User: This site poses a mixed chemical problem: a long helical surface where exposed aromatic rings sit among many acidic side chains, so a binder must bury grease and also answer negative charge. The target is a bacterial TPR repeat-containing protein, and the binder is a 76-residue minibinder.

Target sequence: MKDYIQINKYLEKAEEAFEKNKLIKALNLYNKAYELSKGEDVDTIINLALIYDSLGKSDKAKDYYKKALSIDDYEERAYYGLATIYDEEENYEEAIKLYNKAIYINPNYHKAYFFLANVYDVSDKKALAIETYEKLLSLNPMDFWANLNLGCIYEERNENGAAYKKFSKALKIDPNNHLALFNMGVIYYKLNMIEKAINLYKRAIEKDENYEYSYLNLAVIYKYTNTKKGIEVLSSGINNCSEIHFLYYNRSCFYTLIGEENRACEDIIMALKLYPQFLKYIFEDEELEKVRNLNSFKEFVDKYNL

Starting binder sequence: MLTEEERERREEGSSSALWWWWREKWERRIEEFEFWRAADAIRRFADLQLDMGASPEKVAILLEMALAQERERMRR

Predicted structure:
């Protein structure tokens, strides 16, 4: 009999339901395929694992991936699926073992390289992260995120020439990406090309007006040379990111530098309204001594029982 | 690998769910990369402050405040 014909029909319907985000319907159909295959069809088992993972039932997903491996010890989809679950659980040692097993079975599994490299990066194994991203890029040179992330690793290690090359590649792939523009600004600053850094931060702001770090870094460039311009930059950031308490805190420091303690106090009060836990840092910050000695600040703290 | 699996997936049958699941995982990972890039951005801001003459004590305060902001963002 063509039991695989019937199994495949259930699988096709289940995939259709999954694509439409009908997860419970997809699960029921995968279960029908599972029952008809007597729990021995690896493709059905992998699909059940995927569906349980999508439903947030990671323990069940692991069980089905392990069942797939009990049937076929060379099933790289199961190693990869397990690895992503352990990765999300921040069990990086297990994730690394499983990603490497998937890559051993399928050396062209570029997404496994990508996630493995990221796990190496976040678990502070930077040399391995670099090696893994380079292998990924040998297979897929136009991977935007691989170029960007590798550039960030080089920048963190102060390998600024290598970082420049990777960020340049990322910008060729996506010239409008604010993270790539921001990162190139960082590199231009570290290469002492301040005017180019300013230009890149401004372009990053243009591409995402809600990315506060472009405003923050740009403002700091002006902090001691043109403090009022730094205040203009931070004010633009606040206009676009009005709920980012860190912007108000930073502008208060700039206002203090030019003797505008009352305006600095207004910004500190706004930062405290957005995040009251900043109070201890305001008391620890030597730059804000004049602000915290203002009667208006003391009255605010007393009135709101801070 | 979903790019290679996209090529393999042209008309390969049962790998459609794997392709969709990989796309969902990829999009979620992209959001996590933006968070990790925020951690880099915080460090870079702190480094810039140090380069401009900020004290280590000031930089420690700035790091704590920026990390607190990012923890708020992660709560969505």
């Amino acid at each position: 009999m063509k039991d695989y014909i019937q199994i495949n029909k259930y699988l096709e319907k289940a995939e259709e339901a999954f694509e439409k985000n009908k997860l419970i319907k997809a699960l029921n159909l995968y279960n029908k395929a599972y029952e008809l295959s007597k729990g021995e069809d690896v493709d059905t088992i992998i699909n059940l694992a995927l569906i349980y993972d999508s439903l947030g039932k990671s323990d069940k997903a692991k069980d089905y991936y392990k069942k797939a491996l009990s049937i076929d010890d060379y099933e790289e989809r199961a190693y990869y699926g397990l690895a992503t679950i352990y990765d999300e659980e921040e069990n990086y040692e297990e994730a690394i073992k499983l990603y490497n097993k998937a890559i051993y079975i399928n050396p062209n599994y570029h997404k496994a390289y990508f996630f493995l490299a990221n796990v190496y990066d976040v678990s502070d194994k930077k040399a391995l992260a670099i090696e893994t991203y380079e292998k990924l890029l040998s297979l897929n040179p136009m991977d935007f995120w691989a170029n960007l992330n590798l550039g960030c690793i080089y920048e963190e290690r102060n390998e600024n020439g290598a970082a420049y090359k990777k960020f340049s590649k990322a910008l060729k792939i996506d010239p409008n990406n604010h993270l790539a523009l921001f990162n190139m600004g960082v590199i231009y600053y570290k290469l002492n090309m301040i005017e180019k850094a300013i230009n890149l931060y401004k372009r990053a702001i243009e591409k995402d007006e809600n990315y506060e770090y472009s405003y923050l870094n740009l403002a700091v460039i002006y902090k001691y040379t043109n403090t009022k311009k730094g205040i203009e930059v931070l004010s633009s950031g606040i206009n676009n990111c009005s709920e980012i308490h860190f912007l108000y805190y930073n502008r208060s420091c700039f206002y203090t530098l030019i003797g505008e303690e009352n305006r600095a106090c207004e910004d500190i009060i706004m930062a405290l309204k957005l995040y009251p836990q900043f109070l201890k840092y305001i008391f620890e910050d030597e730059e804000l001594e004049k602000v915290r000695n203002l009667n208006s600040f003391k009255e605010f703290v007393d009135k709101y029982n801070l | 690998m979903l790019t290679e699996e996209e090529r393999e997936r042209r008309e390969e049958g049962s790998s459609s769910a794997l392709w969709w699941w990989w796309r969902e995982k990829w999009e979620r990972r992209i959001e996590e990369f933006e968070f990790w890039r925020a951690a880099d951005a915080i460090r870079r801001f702190a480094d810039l402050q140090l380069d401009m003459g900020a004290s280590p004590e000031k930089v420690a305060i700035l790091l704590e405040m920026a990390l607190a902001q990012e923890r708020e963002r992660m709560r969505r």

How does the starting binder meet that surface, and what kind of evidence is this?

Expert: No laboratory measurements stand behind this discussion; structures and binding outcomes alike are computed. In the model, binder helix 2 carries most of the interface. Its tryptophans and Phe33 lie against target aromatics such as Phe18, Phe114 and Trp145, while Leu48 and Met52 reach Tyr189 and Val220. Basic residues pair with target acids: Lys25 with Asp53 and Glu88, Arg43 with Glu155. Helix 3 adds Leu62 and Met65 near Phe246 and Tyr249, and Lys58 beside Asp285 and Glu287.

User: Consider a variant with serine 14 to leucine, in the loop before helix 2, and isoleucine 42 to phenylalanine, in helix 2. What happens?

Expert: The pair is predicted to bind more weakly, so the running best keeps Ser14 and Ile42. Ser14 has only a marginal contact with target Asp43; Leu14 has an equally slight one with Arg77. Phe42 still packs against Tyr213, as Ile42 does. Elsewhere, Met52 loses Tyr189 and Glu70 loses its hydrogen bond to Tyr213. Leucine's nonpolar chain probably gains little beside a charged arginine, but the two substitutions cannot be separated.

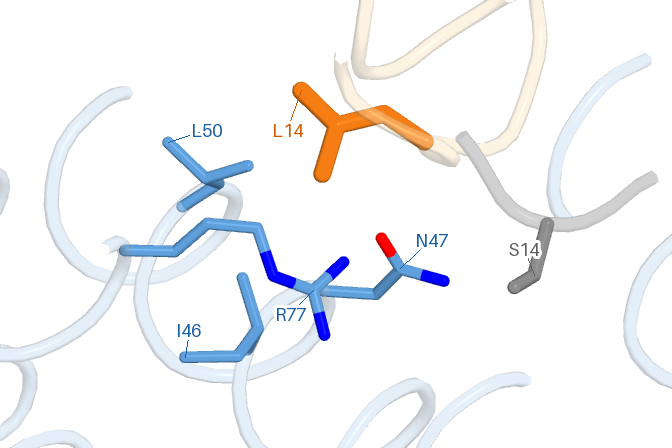
Serine 14 to leucine, with the old binder laid onto the new pose: old side chain gray, new one orange, and target residues Ile46, Asn47, Leu50 and Arg77 blue. These views use one predicted model apiece and draw its polar contacts as dashes; the discussion ignores those that don't recur across predictions.

User: Now take two aromatics in helix 2: tryptophan 20 to arginine and phenylalanine 33 to alanine.

Expert: Together they are predicted to be neutral, and the running best is unchanged. Trp20 rests on target Phe18; Arg20 instead forms a salt bridge with Glu19. Phe33 packs against Phe114, Asn118 and Trp145, whereas Ala33 has no steady contact. The new charge pairing may offset some lost aromatic packing, though the pair doesn't show how much each change matters.

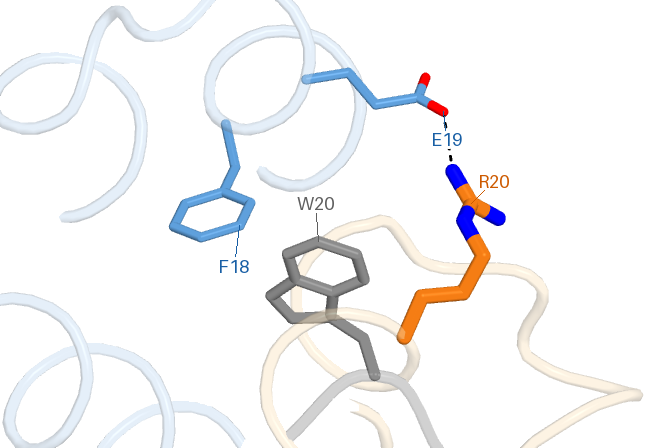
Tryptophan 20 to arginine, shown with target residues Phe18 and Glu19.

User: What about helix 3, with lysine 58 to leucine and leucine 62 to phenylalanine?

Expert: This variant is disfavored by the calculation, and both original residues stay. Lys58 makes salt bridges with target Asp285 and Glu287; Leu58 still touches Asp285 but cannot pair with either acid. Phe62 keeps Phe246 but loses Tyr249. Asp51 also loses its hydrogen bond to Tyr189. Removing a positive charge from an acidic patch is a likely contributor, but the share due to Phe62 is unknown.

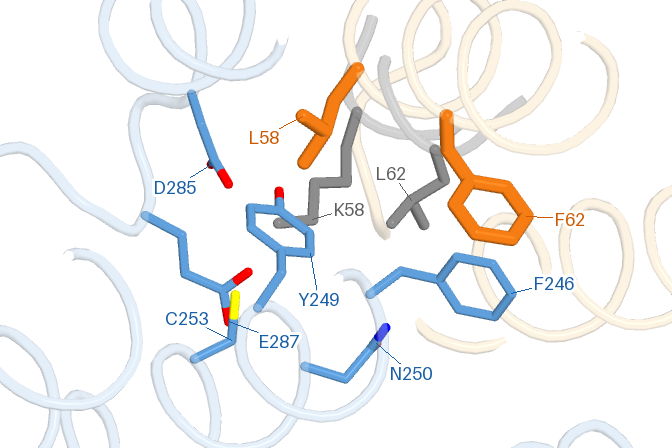
Lysine 58 to leucine and leucine 62 to phenylalanine, near target residues Phe246, Tyr249, Asn250, Cys253, Asp285 and Glu287.

User: Suppose leucine 62 becomes methionine instead, alongside glutamate 70 to valine, also in helix 3.

Expert: The calculation sees essentially no change, so the running best stays as it is. Met62 keeps Leu62's packing on target Phe246 and Tyr249. Glu70 hydrogen-bonds to Tyr213 but sits near the like-charged Glu212; Val70 gives up both interactions and only grazes Tyr213. Losing a favorable and an unfavorable interaction together may explain the small net effect.

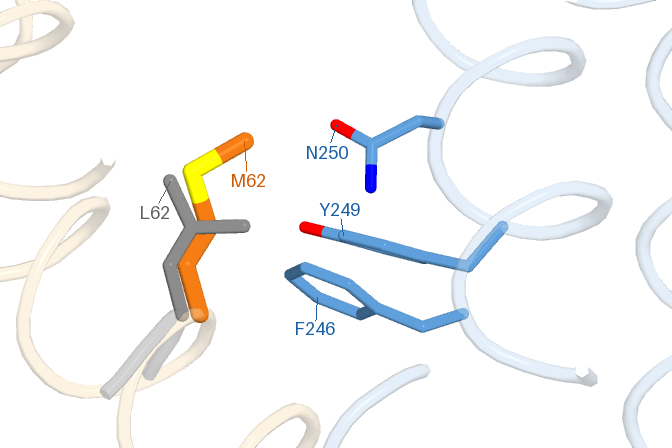
Leucine 62 to methionine, with target residues Phe246, Tyr249 and Asn250.

User: Next, methionine 1 to valine at the flexible start, and leucine 48 to tryptophan in helix 2.

Expert: This one is predicted to bind much more weakly and is not carried forward. Met1 has no steady target contact, while Leu48 packs against Tyr189, Asn217 and Val220. The variant's modelled arrangement is too uncertain for its new contacts to be read. Tryptophan's extra bulk may fit poorly at 48, but this pair alone cannot establish that.

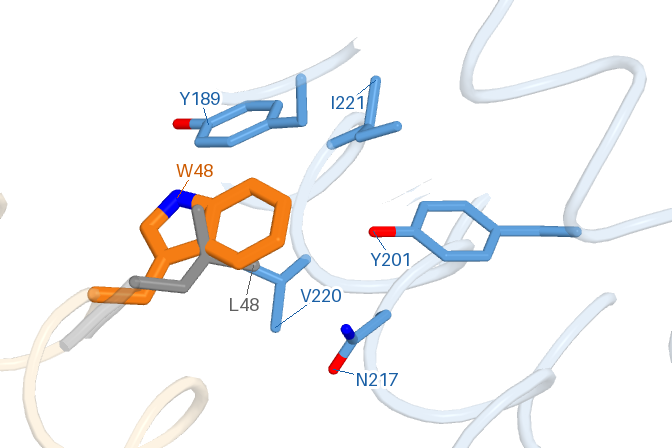
Leucine 48 to tryptophan, with target residues Tyr189, Tyr201, Asn217, Val220 and Ile221.

User: In helix 2, how do glutamate 24 to arginine and aspartate 47 to glutamate fare?

Expert: The pair is predicted to bind more tightly and becomes the running best, so Arg24 and Glu47 are carried forward. Glu24 hardly touches target Ser54, whereas Arg24 hydrogen-bonds to Asn21. Asp47 has no steady contact; Glu47 comes near the like-charged Glu155, which does not explain a gain. Trp22 also picks up packing on Phe115, and Arg29 a hydrogen bond to Asn118. Arg24's new polar contact plausibly helps, but the credit cannot be divided.

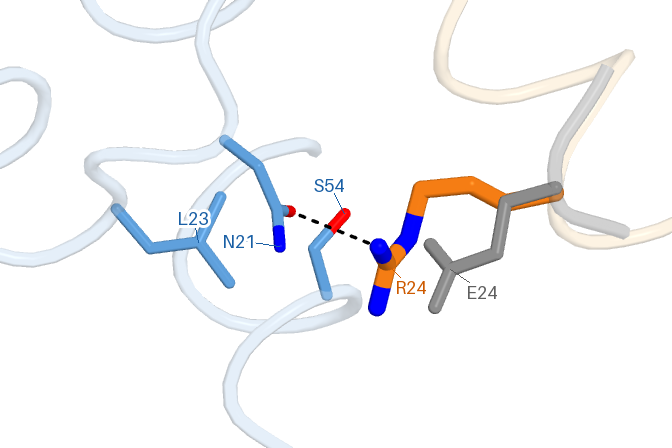
Glutamate 24 to arginine, with target residues Asn21, Leu23 and Ser54.

User: On that background, try leucine 48 to tryptophan again, now with arginine 10 to serine in helix 1.

Expert: The predicted loss is again large, and Arg10 and Leu48 remain. Neither Arg10 nor Ser10 steadily touches the target. Trp48 keeps all three of Leu48's partners, Tyr189, Asn217 and Val220, yet nearby Gln49 loses Val220 and Asp51 loses its hydrogen bond to Tyr189. Tryptophan's size may disturb its surroundings. Its presence in both poorly ranked pairs makes it suspect, without isolating it.

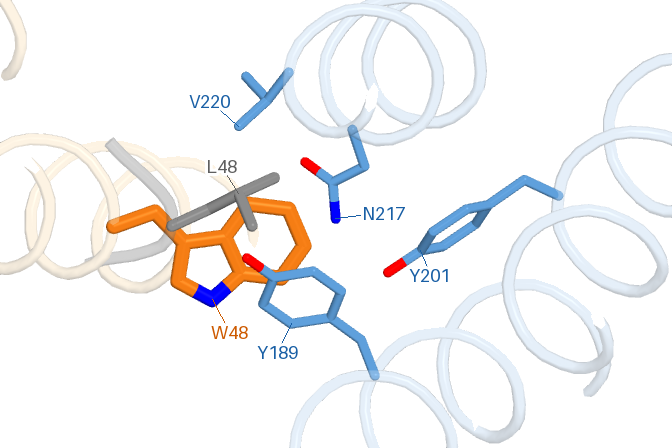
Leucine 48 to tryptophan beside target residues Tyr189, Tyr201, Asn217 and Val220.

User: What if arginine 43 in helix 2 becomes histidine and isoleucine 61 in helix 3 becomes valine?

Expert: The variant is predicted to be strongly deleterious, so neither substitution is kept. Arg43 forms a salt bridge with target Glu155 and packs on Glu156; His43 holds no steady contact. Val61 retains Tyr281 and Glu284 but loses Asp285. Histidine is usually far less positively charged than arginine, so the lost charge pairing is a reasonable suspect.

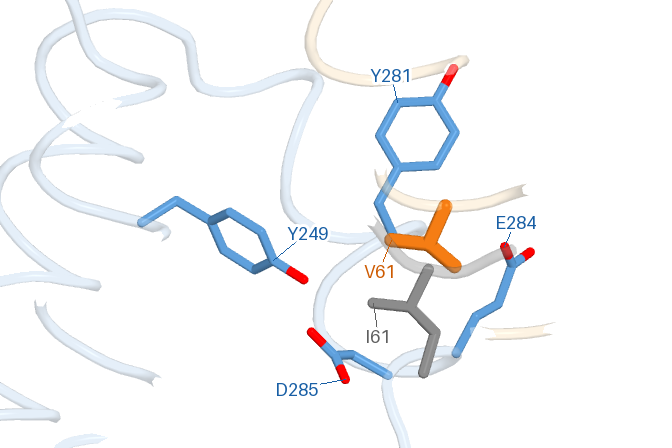
Isoleucine 61 to valine, with target residues Tyr249, Tyr281, Glu284 and Asp285.

User: And arginine 43 to histidine with arginine 73 to tyrosine, the latter in helix 3?

Expert: Predicted binding again drops sharply, and both arginines stay in the running best. His43 loses the Glu155 salt bridge, and Tyr73 loses Arg73's salt bridge with target Glu212; neither newcomer finds a steady contact. Arg28 also loses its pairing with Glu88. Weaker charge complementarity probably contributes, though the two sites change together.

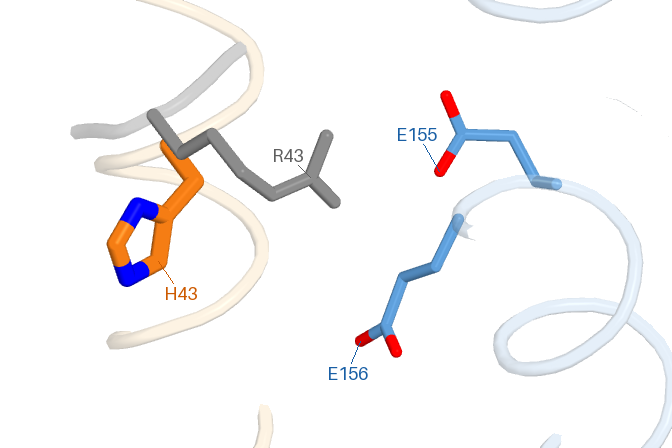
Arginine 43 to histidine, facing target residues Glu155 and Glu156.

User: Back in helix 3, what do lysine 58 to serine and leucine 62 to asparagine do?

Expert: They are predicted to bind more weakly, leaving the running best intact. Ser58 keeps Lys58's hydrogen bond to target Tyr249 but loses the salt bridges with Asp285 and Glu287. Asn62 gains a hydrogen bond to Asn250 and still packs on Tyr249, but gives up Phe246. The new polar contact may not repay the lost charge pairing and nonpolar packing.

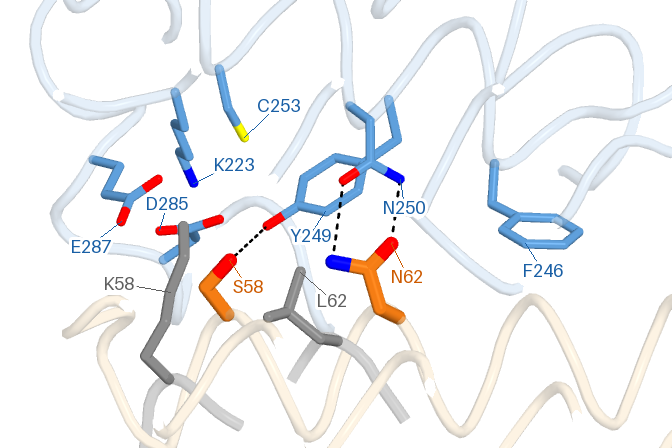
Lysine 58 to serine and leucine 62 to asparagine, with target residues Lys223, Phe246, Tyr249, Asn250, Cys253, Asp285 and Glu287.

User: Consider isoleucine 30 to valine in helix 2 with alanine 66 to lysine in helix 3.

Expert: This pair is strongly disfavored by the calculation, and the running best keeps Ile30 and Ala66. Ile30 packs on target Trp145, and Ala66 on Phe246. No reliable pose emerges for the variant, so its contacts cannot explain the result. A long, charged lysine beside Phe246 is one possible problem, but that remains a guess.

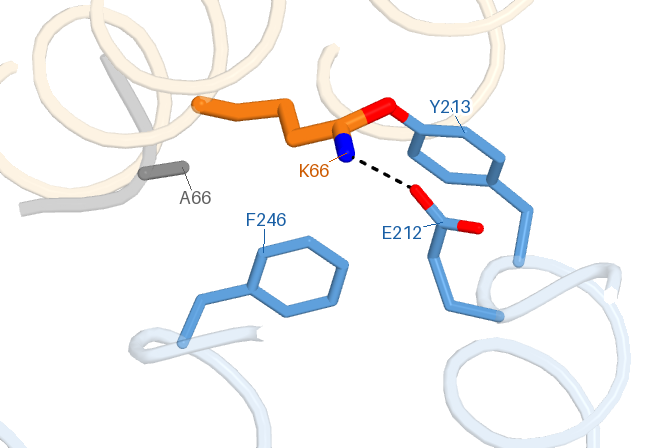
Alanine 66 to lysine, near target residues Glu212, Tyr213 and Phe246.

User: How about reversing the charge at 43, arginine to glutamate, together with glutamate 34 to glutamine, both in helix 2?

Expert: The variant is predicted to bind far more weakly and is set aside. Glu43 loses the salt bridge with target Glu155 and sits near the like-charged Glu156. Gln34 makes only slight contact with Trp145 and Leu179, where Glu34 has nothing steady. Repulsion at 43 is a plausible cause, even though Arg37 gains a salt bridge with Asp121.

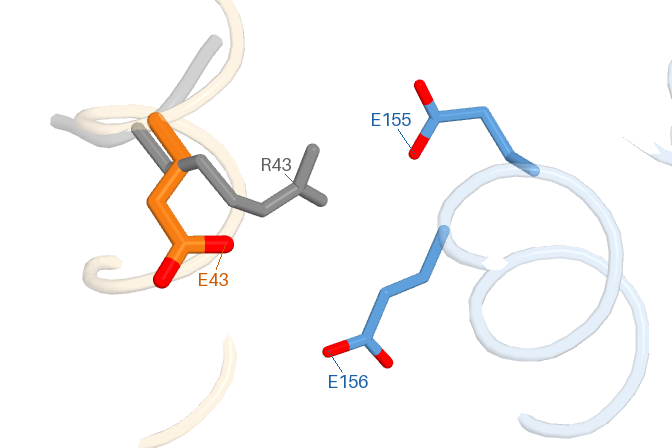
Arginine 43 to glutamate, with target residues Glu155 and Glu156.

User: Then glutamate 70 to alanine and glutamate 72 to aspartate, both in helix 3?

Expert: Predicted to be neutral, the pair leaves the running best unchanged. Ala70 loses Glu70's hydrogen bond to target Tyr213 but also its closeness to acidic Glu212. Asp72, like Glu72, only skims His245 and Tyr275. As with Val70, the gains and losses at 70 may roughly cancel.

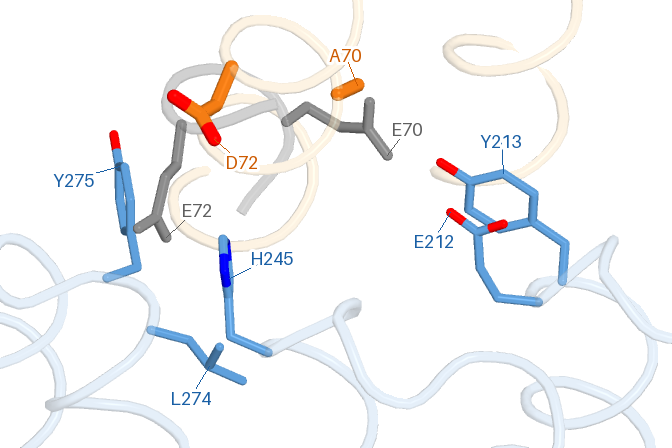
Glutamate 70 to alanine and glutamate 72 to aspartate, with target residues Glu212, Tyr213, His245, Leu274 and Tyr275.

User: Now leucine 18 to tryptophan near the start of helix 2, and aspartate 40 to arginine at its middle.

Expert: The pair is predicted to be beneficial and becomes the running best, carrying Trp18 and Arg40 forward. Leu18 packs on target Leu50 and Arg77; Trp18 keeps both and adds Ile46 and Tyr80. Asp40 barely meets Cys152, whereas Arg40 packs there and forms salt bridges with Asp121 and Glu156, despite nearby Lys126. Broader nonpolar packing and better charge matching both fit the gain, but their shares are unresolved.

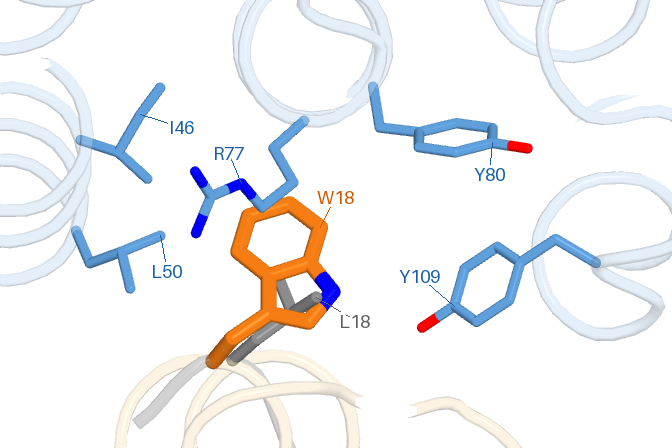
Leucine 18 to tryptophan, with target residues Ile46, Leu50, Arg77, Tyr80 and Tyr109.

User: With those in place, what about phenylalanine 45 to serine in helix 2 and leucine 62 to glutamine in helix 3?

Expert: Predicted binding weakens, so Phe45 and Leu62 stay. Phe45 packs on target Leu216, Val220 and Phe246; Ser45 keeps only Leu216 while hydrogen-bonding to Asn217. Gln62 gains a hydrogen bond to Asn250 but loses Phe246. Smaller or more polar side chains probably serve this greasy patch less well.

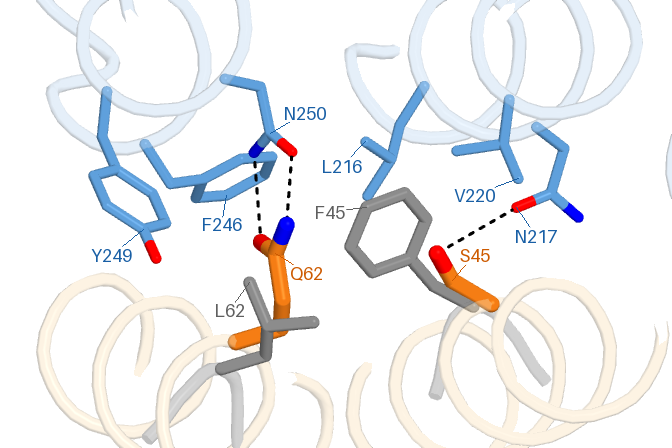
Phenylalanine 45 to serine and leucine 62 to glutamine, with target residues Leu216, Asn217, Val220, Phe246, Tyr249 and Asn250.

User: And two leucines in helix 2, tryptophan 36 to leucine and methionine 52 to leucine?

Expert: The calculation finds no meaningful difference, and the running best stands. Trp36 packs on target Val122, which Leu36 only brushes. Leu52 keeps Val220 and Tyr224 but loses Met52's contacts with Tyr189 and Ile221. Leucine is still nonpolar, which may be enough here, but the contacts alone do not show why the losses cost so little.

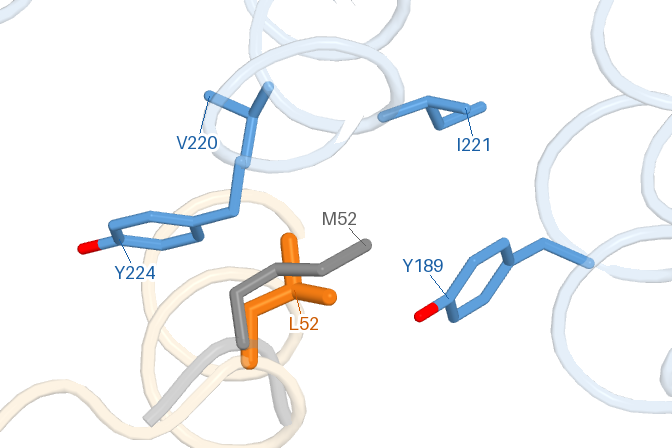
Methionine 52 to leucine, with target residues Tyr189, Val220, Ile221 and Tyr224.

User: What if tryptophan 36 to leucine is paired with tryptophan 26 to phenylalanine, also in helix 2?

Expert: That variant is predicted to be neutral too, so both tryptophans remain. Phe26 preserves Trp26's packing on target Phe114, Phe115 and Trp145, while Leu36 again barely reaches Val122. Phenylalanine keeps an aromatic ring at 26, a likely reason the change is tolerated.

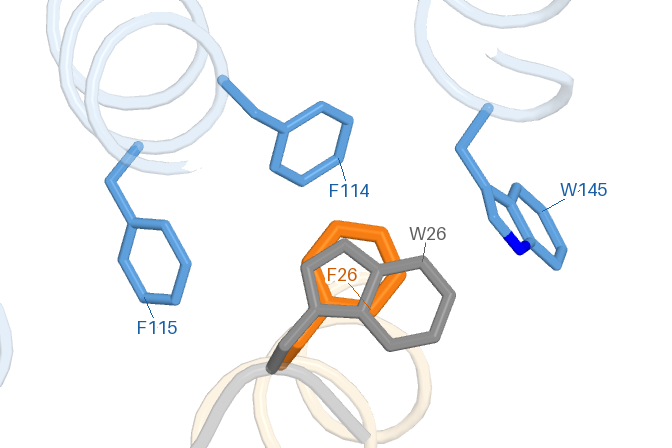
Tryptophan 26 to phenylalanine, with target residues Phe114, Phe115 and Trp145.

User: Which design is the overall best, then?

Expert: It is the one carrying Trp18, Arg24, Arg40 and Glu47, and it is predicted to bind far more tightly than the starting binder.

Final binder sequence: MLTEEERERREEGSSSAWWWWWRRKWERRIEEFEFWRAARAIRRFAELQLDMGASPEKVAILLEMALAQERERMRR

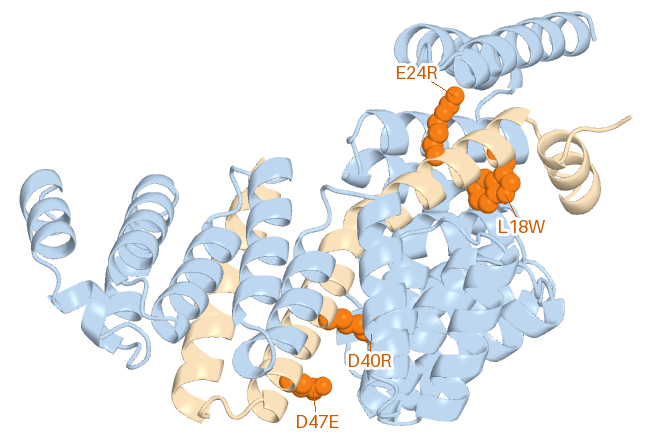
The whole final complex, target pale blue and binder pale orange, with the side chains that differ from the start as orange spheres.

User: What does this target want from a binder?

Expert: The predictions favor a helix 2 that alternates between grease and positive charge. Near its start, a broad aromatic at 18 suits Ile46, Leu50 and Tyr80, and an arginine at 24 can reach the Asn21 region. Farther along, arginines at 40 and 43 answer Asp121, Glu155 and Glu156. Position 43 looks especially demanding: every pair with histidine or glutamate there falls far behind. The gains at 18 and 40 came together, as did those at 24 and 47, so their separate values remain open.

Leu48 is best left alone, since both pairs with tryptophan there do badly. In helix 3, Lys58 suits Asp285 and Glu287, and pairs that remove its charge weaken predicted binding. Position 62 favors a flexible nonpolar side chain: methionine is tolerated in its pair, while phenylalanine, asparagine and glutamine appear only in weaker ones. Phe45 likewise seems better kept nonpolar.

There is apparent freedom at 26, where phenylalanine can replace tryptophan, and at 36, 52 and 70, though each was tested only alongside another change. What to avoid is acid facing the target's acids at 43, polar replacements in the patch around Phe246, and added bulk at 48. Whether any of these designs truly binds is still unknown.